# Substitutions in a minibinder against a Rheinheimera PBP domain-containing protein

The target is a PBP domain-containing protein from Rheinheimera, or possibly one domain of it: MIKSAKILLLIFPSMLVYADNPPPPPLVVAHTAVAVERLSKSQLRSIYLKRQVIWPNGDKIKVYMLPAKSVTHQQFSQANLQMFPYQLEQTWQKLTFSGIGTPPVEVASAAHMLQLIQTTPGAIGYLPYGNEINNAKVIEIQP

The starting design is a 64-residue minibinder: QEVEVRTPKEREIYAQMKARAEEKGVPLRQAATDVVWDAWDANGDPLPPETRRAFPALQERISQ

Computed backbone of the complex, before any changes:
Amino acid sequence: MIKSAKILLLIFPSMLVYADNPPPPPLVVAHTAVAVERLSKSQLRSIYLKRQVIWPNGDKIKVYMLPAKSVTHQQFSQANLQMFPYQLEQTWQKLTFSGIGTPPVEVASAAHMLQLIQTTPGAIGYLPYGNEINNAKVIEIQP
Amino acid sequence: QEVEVRTPKEREIYAQMKARAEEKGVPLRQAATDVVWDAWDANGDPLPPETRRAFPALQERISQ
């Protein structure tokens, strides 16, 4: 059974092809002034765990998350951060109690996430795959 | 200007943060985060009480 048909999926509707594809991970999105185009998953983890707090241009990284129970957050945690959601939550709890930092700011919806990213220099967040992105930068995530 | 230090422990830690910033060529805010994480990685959870109080106090003042 061949899964090599991913490139031909856009040419014709197929009753069997799209059912075999895993859902794409959420899109990682940043404010247009963020001077980064690409991040590895390890670099993205460092940002979300608050180990890296400054962009290369010196701007403060402003880290946003969707509600922890949301499907998009769970997909982001597992696919983009390669962490189980409970591990991520435990780390953020430790940050709070240890004074290492503050957890990402939770926003209520994808629409609010995009609005905050568009208007907040240094912002980074994520959106469901297929979400329309305007006036913001999609960060390419490398393995 | 210089960040206010209010205790002997804060003075010790702030000196480490400044030294790290100069050594690594990174902004003080990033150096402060690095010093905090190094202490966490070395000592585990929980950190010593005076240290736990000093880190967030200094980080807040550095961020202002």
């Amino acid at each position: 059974m061949i899964k090599s048909a991913k490139i031909l999926l856009l040419i014709f509707p197929s009753m069997l092809v799209y059912a075999d594809n895993p859902p794409p991970p959420p899109l990682v999105v940043a404010h247009t002034a963020v001077a980064v185009e690409r991040l590895s998953k390890s670099q993205l983890r460092s940002i979300y765990l608050k180990r890296q707090v400054i962009w290369p241009n010196g701007d403060k990284i402003k880290v946003y998350m969707l509600p922890a129970k949301s499907v998009t957050h769970q997909q982001f945690s597992q696919a983009n951060l390669q962490m189980f959601p409970y591990q991520l939550e435990q780390t953020w709890q430790k940050l709070t109690f240890s004074g290492i930092g503050t957890p990402p700011v939770e926003v209520a919806s994808a629409a609010h996430m995009l609005q905050l990213i568009q208007t907040t220099p240094g912002a980074i967040g994520y959106l469901p795959y297929g979400n329309e992105i305007n006036n913001a930068k999609v960060i390419e995530i490398q393995p | 200007q210089e960040v206010e230090v209010r205790t002997p422990k804060e003075r010790e830690i702030y000196a480490q943060m400044k030294a790290r910033a100069e050594e690594k060529g990174v902004p003080l805010r990033q150096a402060a985060t690095d010093v905090v994480w190094d202490a966490w990685d070395a000592n585990g959870d929980p950190l010593p009480p005076e240290t736990r109080r000093a880190f967030p106090a200094l980080q807040e003042r550095i961020s202002q």

The site has two sides. On one, target loop residues K50 to I54 offer backbone hydrogen-bonding groups, the positive charge of R51 and the nonpolar V53 and I54, with K60 nearby. On the other, a helical stretch bearing target T91, K94, L95 and S98 leads into a loop at G99 and I100.

The binder meets this surface mainly with helix 2. Its R29, Q30, T33 and D41 face the first side, V36 and W40 face the second, and W37 spans the two. From helix 3, P56 rests against target G99. All structures and outcomes here come from computation, and none has been measured.

## 1. D41L and R52M

Modeling suggests that, with D41L and R52M, the binder loses affinity for the target. In the starting design, binder D41 forms a salt bridge with target R51, while binder R52, on helix 3, only grazes target F97 and S98. The mutant cannot be placed reliably. Losing the charge pair is the likelier cause, though the substitutions are not separated. The start remains the working design.

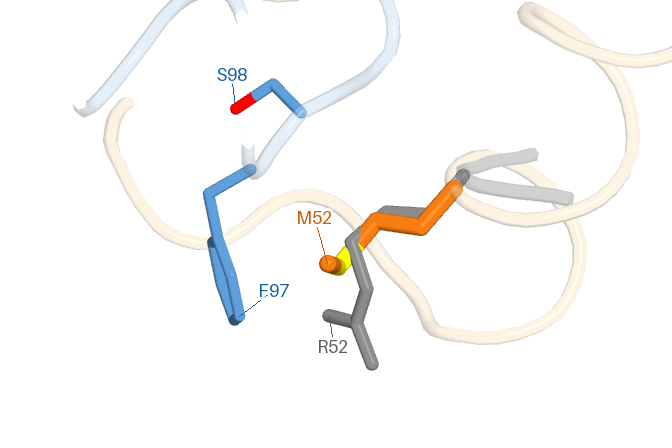
Binder R52M beside target F97 and S98, with the old side chain gray, the new one orange and target residues blue. The close-ups each come from a single predicted structure, whose polar contacts are dashed; some don't hold up in repeat predictions, and the text doesn't count them.

## 2. Q30F and W37E

As far as binding goes, Q30F with W37E is predicted to be strongly detrimental. Binder Q30 hydrogen bonds to the backbone of target R51, V53 and I54. Binder W37 bonds to the backbone of target K50 and lies against R51 and L95. Phenylalanine lacks the amide needed for the first role, and glutamate lacks the ring and NH donor needed for the second. No convincing complex emerges, and neither substitution is kept.

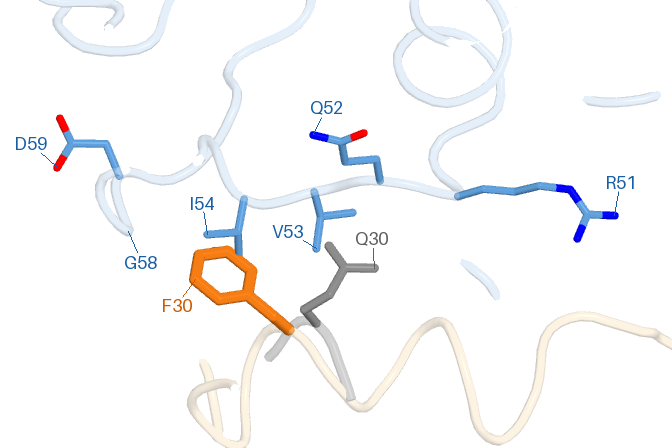
Binder Q30F, laid onto the earlier design's pose, near target R51, Q52, V53 and I54.

## 3. R29F and Q59L

The predicted affinity conferred by R29F and Q59L exceeds that of the working design. Binder R29 contacts target I54 and K60, putting two positive charges close together. F29 removes that pairing and covers target V53 and I54. On helix 3, L59 settles against target I100, which Q59 hardly reaches, and binder S63 gains a backbone hydrogen bond to target K60.

Both substitutions bring nonpolar side chains to nonpolar surface, so either could account for the gain. This mutant becomes the working design.

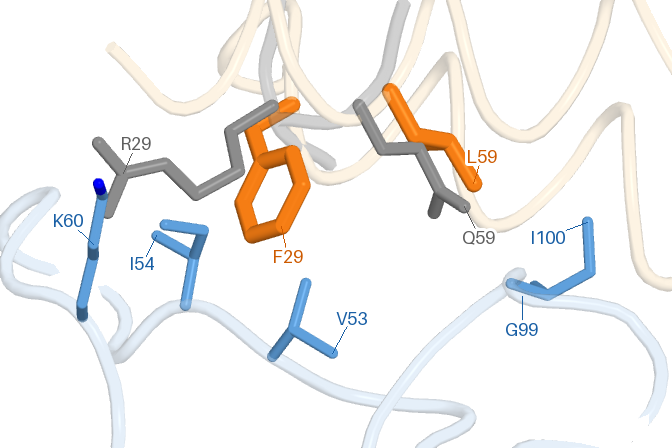
Binder R29F and Q59L with target V53, I54, K60, G99 and I100.

## 4. F29V and W40S

Modeling suggests that F29V with W40S costs the binder much of its affinity. Binder V29 still touches target I54 but no longer reaches V53. Binder W40 lies across target K94, L95, S98 and I100, whereas S40 makes only a backbone hydrogen bond to K94. Both side chains shrink, and the lost packing probably explains the drop. The working design stands.

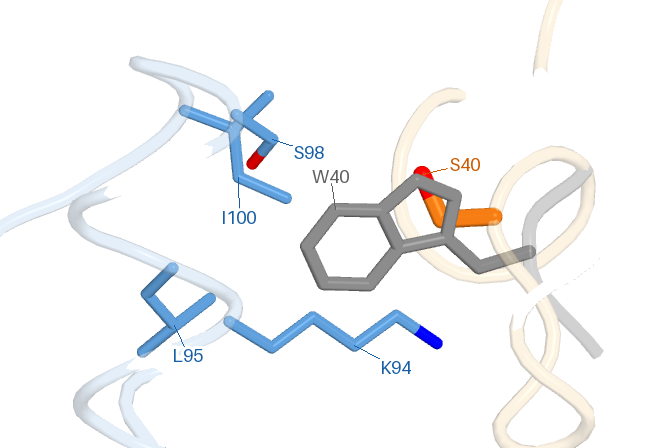
Binder W40S with target K94, L95, S98 and I100.

## 5. Q30M and V36F

For target binding, Q30M with V36F is predicted to be very harmful. Methionine is about as long as binder Q30 but cannot reproduce its hydrogen bonds to the target backbone. Binder V36 already touches target I100, so a phenyl ring there may crowd the interface. With no dependable model of this complex, both explanations remain inferences. Q30 and V36 stay.

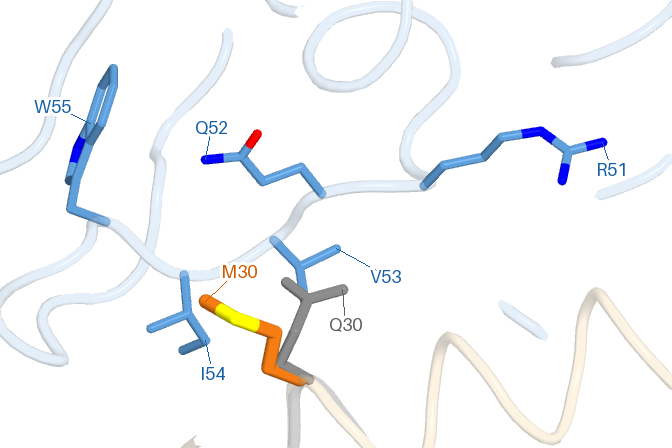
Binder Q30M, laid onto the earlier design's pose, beside target R51 through W55.

## 6. W40F and P56A

The computed affinity with W40F and P56A surpasses that of the working design. Binder F40 keeps contact with target K94 and I100 while giving up L95 and S98. On helix 3, A56 keeps the proline's contact with target I100 but not with G99. Meanwhile, binder W37 gains packing against target K94, and binder R52 against target S98.

The smaller side chains may let their neighbors seat more closely, although neither can be credited alone. Both are carried forward.

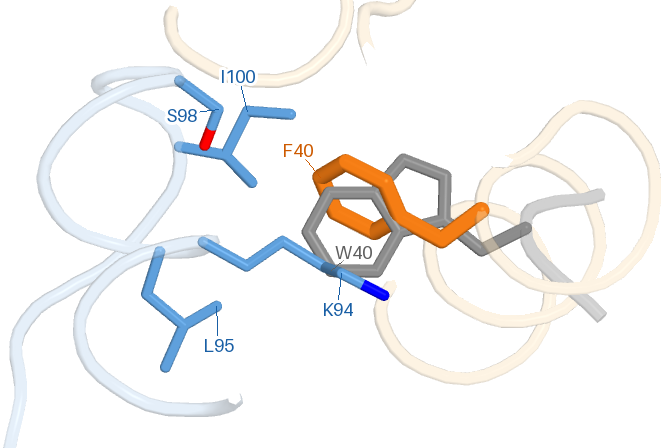
Binder W40F with target K94, L95, S98 and I100.

## 7. W37M and D41Q

Modeling indicates that, upon W37M and D41Q, affinity falls sharply. In the working design, binder W37 sits among target R51, T91, K94 and L95 and hydrogen bonds to the K50 backbone. Methionine has neither the broad face nor the donor of an indole, and glutamine at binder position 41 removes the charge that pairs with target R51. Either loss could explain why the mutant has no well-defined placement. It is set aside.

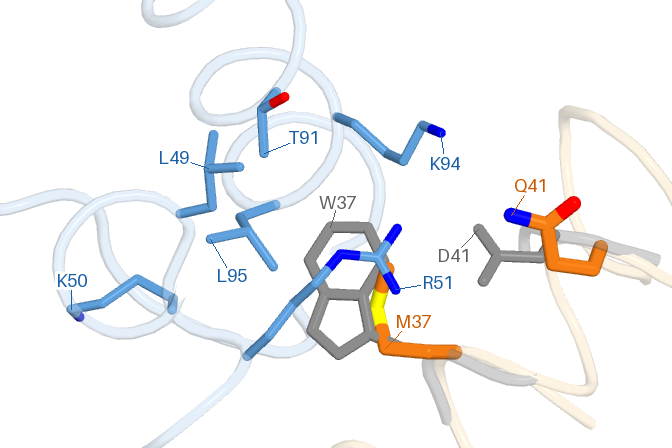
Binder W37M and D41Q, laid onto the earlier design's pose, with target K50, R51, T91, K94 and L95.

## 8. A56T

As far as predicted binding goes, A56T is detrimental. Binder T56 trades alanine's contact with target I100 for packing on G99 and hydrogen bonds to the S98 and G99 backbone. However, binder W37 loses its contacts with target T91 and K94. The new bonds on helix 3 may come at the price of poorer seating for helix 2. A56 is retained.

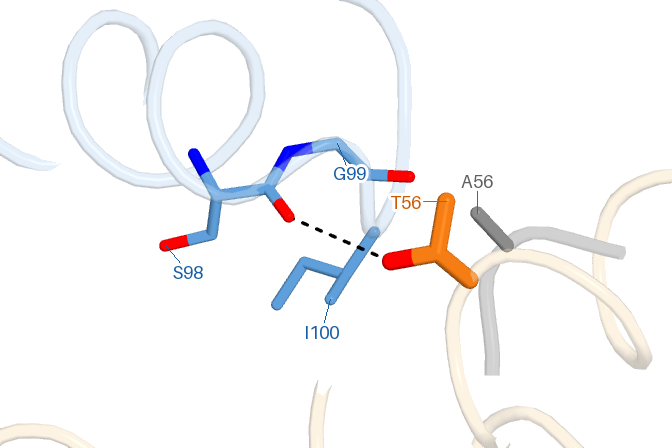
Binder A56T with target S98, G99 and I100.

## 9. Q30L and A56Y

The predicted affinity conferred by Q30L and A56Y trails far behind that of the working design. Leucine cannot make the hydrogen bonds from binder Q30 to the backbone of target R51 and V53, and tyrosine may be too bulky where binder A56 meets target I100. The mutant's position on the target is uncertain, and it is dropped. Every replacement of Q30 so far has fared badly, though always alongside another substitution.

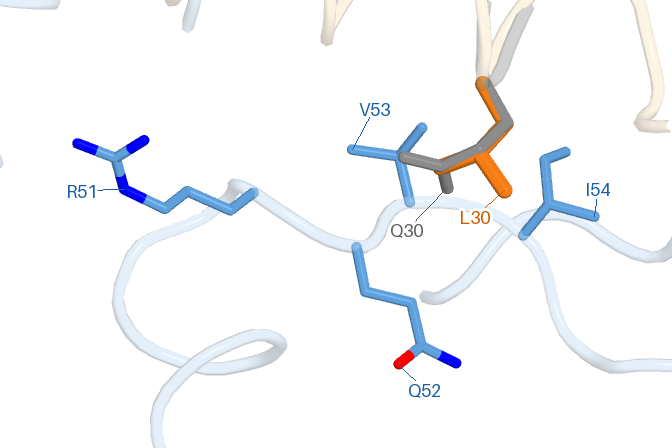
Binder Q30L, laid onto the earlier design's pose, with target R51, Q52, V53 and I54.

## 10. F40Y and F55Y

Modeling suggests that F40Y and F55Y together greatly weaken binding. Each adds only a hydroxyl. Binder Y40 keeps target K94 and I100 and adds packing and hydrogen bonds to S98, but Y55, on helix 3, loses the phenylalanine's steady contact with target I100. Binder W37 also exchanges target T91 for I100, and binder A56 exchanges target I100 for G99.

The new hydrogen bonds may not repay the shifted packing and the cost of taking hydroxyls out of water. Both phenylalanines stay.

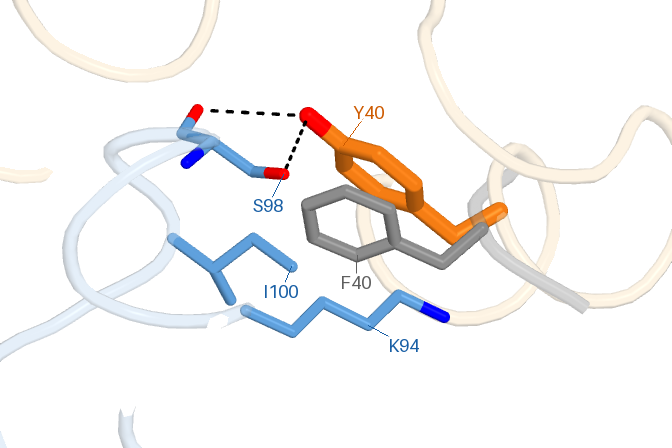
Binder F40Y with target K94, S98 and I100.

## 11. S63F

In terms of binding, S63F is predicted to be highly unfavorable. This binder position, at the end of helix 3, makes a backbone hydrogen bond to target K60 with either side chain. The contacts do not explain the loss, and S63 is kept.

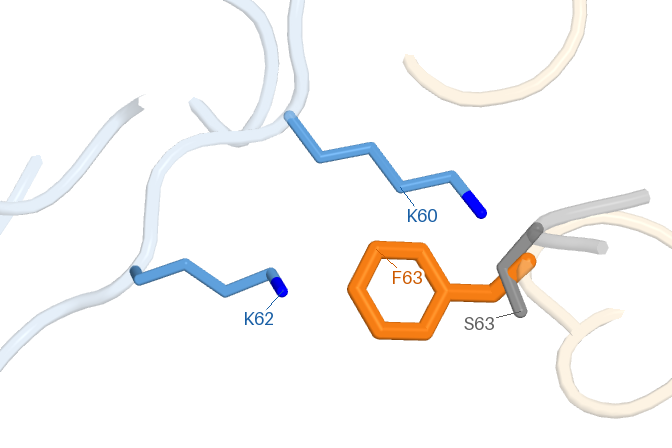
Binder S63F with target K60 and K62.

## 12. F40G

The affinity computed for F40G falls far short of the working design's. Glycine removes the binder ring that rests on target K94 and I100, and its flexibility may also destabilize helix 2. No trustworthy bound arrangement is found. Made alone, this substitution shows that the prediction depends on position 40, which remains phenylalanine.

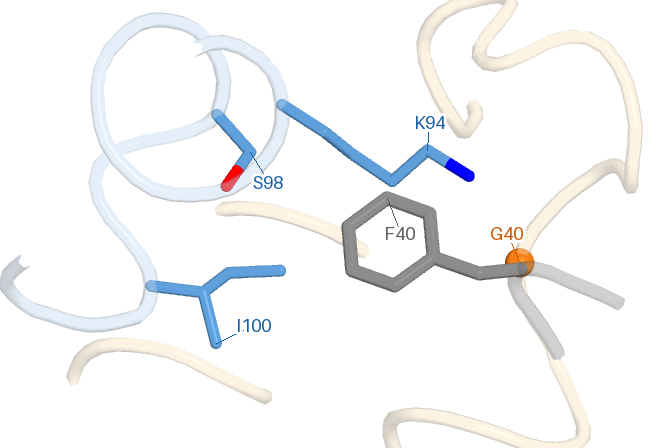
Binder F40G, laid onto the earlier design's pose, with target K94, S98 and I100.

## 13. T33E

Modeling suggests that, upon T33E, the binder loses a great deal of affinity. Binder T33 is tucked against target R51 and V53 from the middle of helix 2. Glutamate might seem a natural partner for that arginine, yet the mutant cannot be positioned with confidence. The spot is probably too confined for a longer, charged side chain. T33 stays.

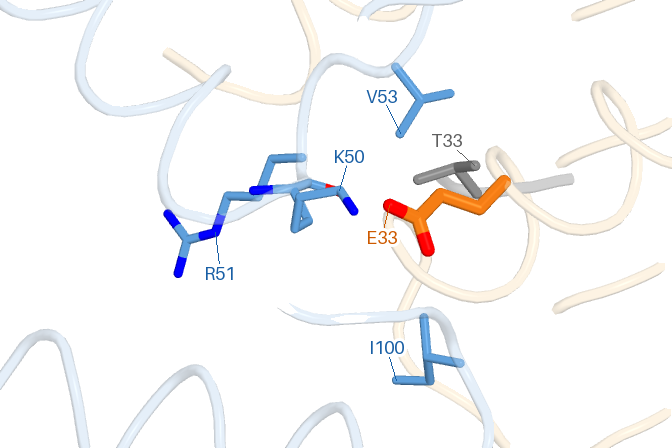
Binder T33E with target K50, R51, V53 and I100.

## 14. F29W

As far as binding the target goes, F29W is predicted to be severely detrimental. Binder F29 lies on target V53 and I54, whereas the tryptophan mutant yields no reliable complex. Aromatic character alone appears insufficient, and the larger indole may not fit this patch. The working design keeps F29.

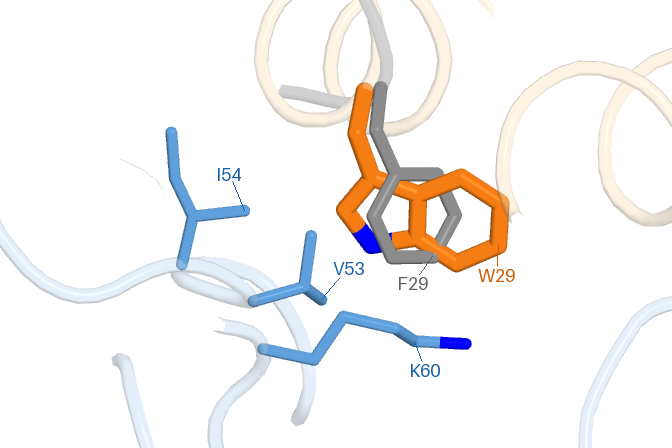
Binder F29W with target V53, I54 and K60.

## 15. F40G and L47A

The expected affinity with F40G and L47A is far below that of the working design. The binder again loses its ring against target K94 and I100, and again its placement is unresolved. Binder L47, in a loop, only brushes target I100. Since F40G alone gives a large predicted loss, little can be said about L47A. Neither is adopted.

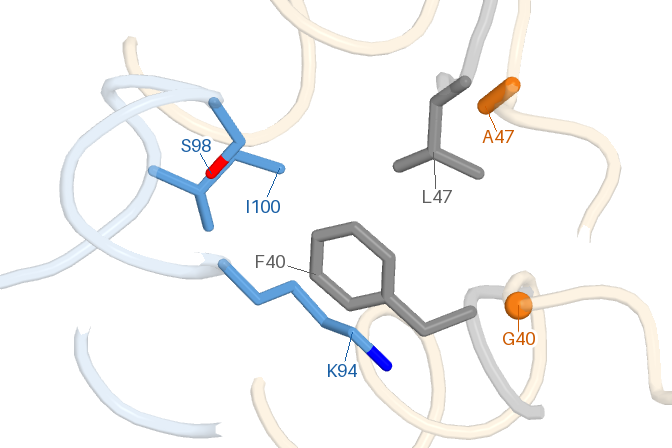
Binder F40G and L47A, laid onto the earlier design's pose, with target K94, S98 and I100.

## 16. L59V

Modeling suggests that, upon L59V, the binder gains affinity. Leucine and valine both contact target I100 from helix 3, and binder F40 actually loses its own contact with I100. The shorter, branched side chain may fit the target loop more comfortably, but the contacts offer no clear reason for the gain. V59 joins the working design.

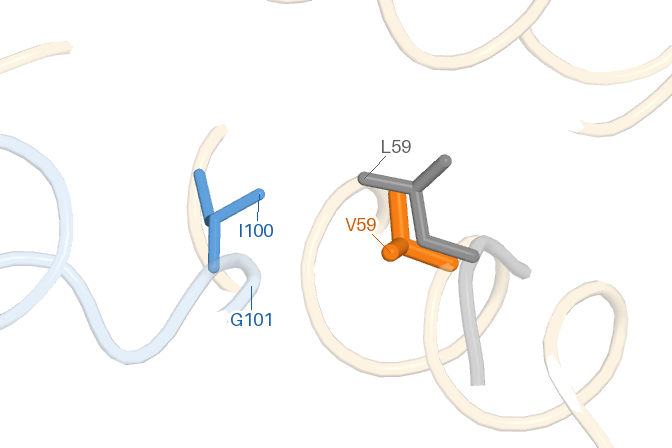
Binder L59V with target I100 and G101.

## 17. F40I and D41S

For binding, F40I with D41S is predicted to be very damaging. Binder F40 now touches target K94 and S98, while I40 reaches only K94. Binder S41 makes no steady contact in place of the salt bridge to target R51, and binder W37 loses its packing against target K94. Reduced packing and the missing charge pair may both contribute. The working design is unchanged.

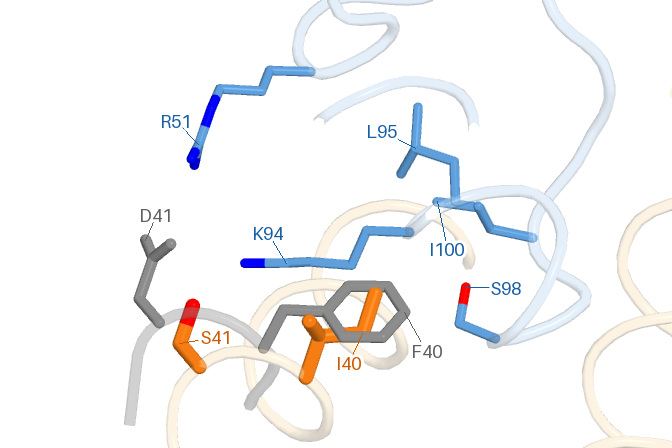
Binder F40I and D41S with target R51, K94, L95, S98 and I100.

## What this target wants from a binder

The best design overall is mutant 16, which differs from the start by R29F, W40F, P56A and Q59V and is predicted to bind far better, with a confidently modeled interface.

Its sequence is: QEVEVRTPKEREIYAQMKARAEEKGVPLFQAATDVVWDAFDANGDPLPPETRRAFAALVERISQ

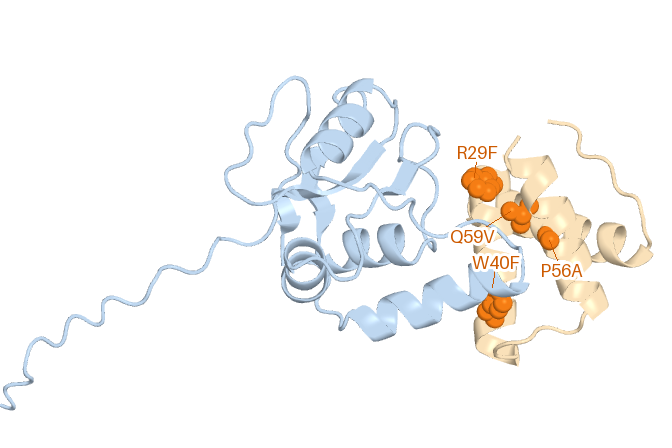
The whole final complex, with the target pale blue, the binder pale orange and the side chains that differ from the start as orange spheres.

The predictions favor a helix 2 that matches the target's K50 to I54 loop with specific polar groups. Binder Q30 offers an amide to the target backbone, W37 combines a bond to the backbone with broad packing, and D41 pairs with target R51. These were changed only in double mutants, so their individual importance is inferred.

Around them, the predictions favor closely sized, mostly nonpolar side chains: binder F29 on target V53, I54 and K60, a compact, uncharged T33 on target R51 and V53, and F40 on target K94 and S98. Binder V36, F55 and V59 gather around target I100, with a small alanine at binder position 56. At the edges, binder D45 touches target K94, binder R52 touches target S98, and binder S63 makes a backbone hydrogen bond to target K60.

The single substitutions argue against tryptophan at binder position 29, glutamate at 33, glycine at 40, threonine at 56 and phenylalanine at 63. Added hydrogen bonds are no guarantee either: the mutants that gain them around target S98 also disturb the packing of binder W37, and are predicted to bind less well.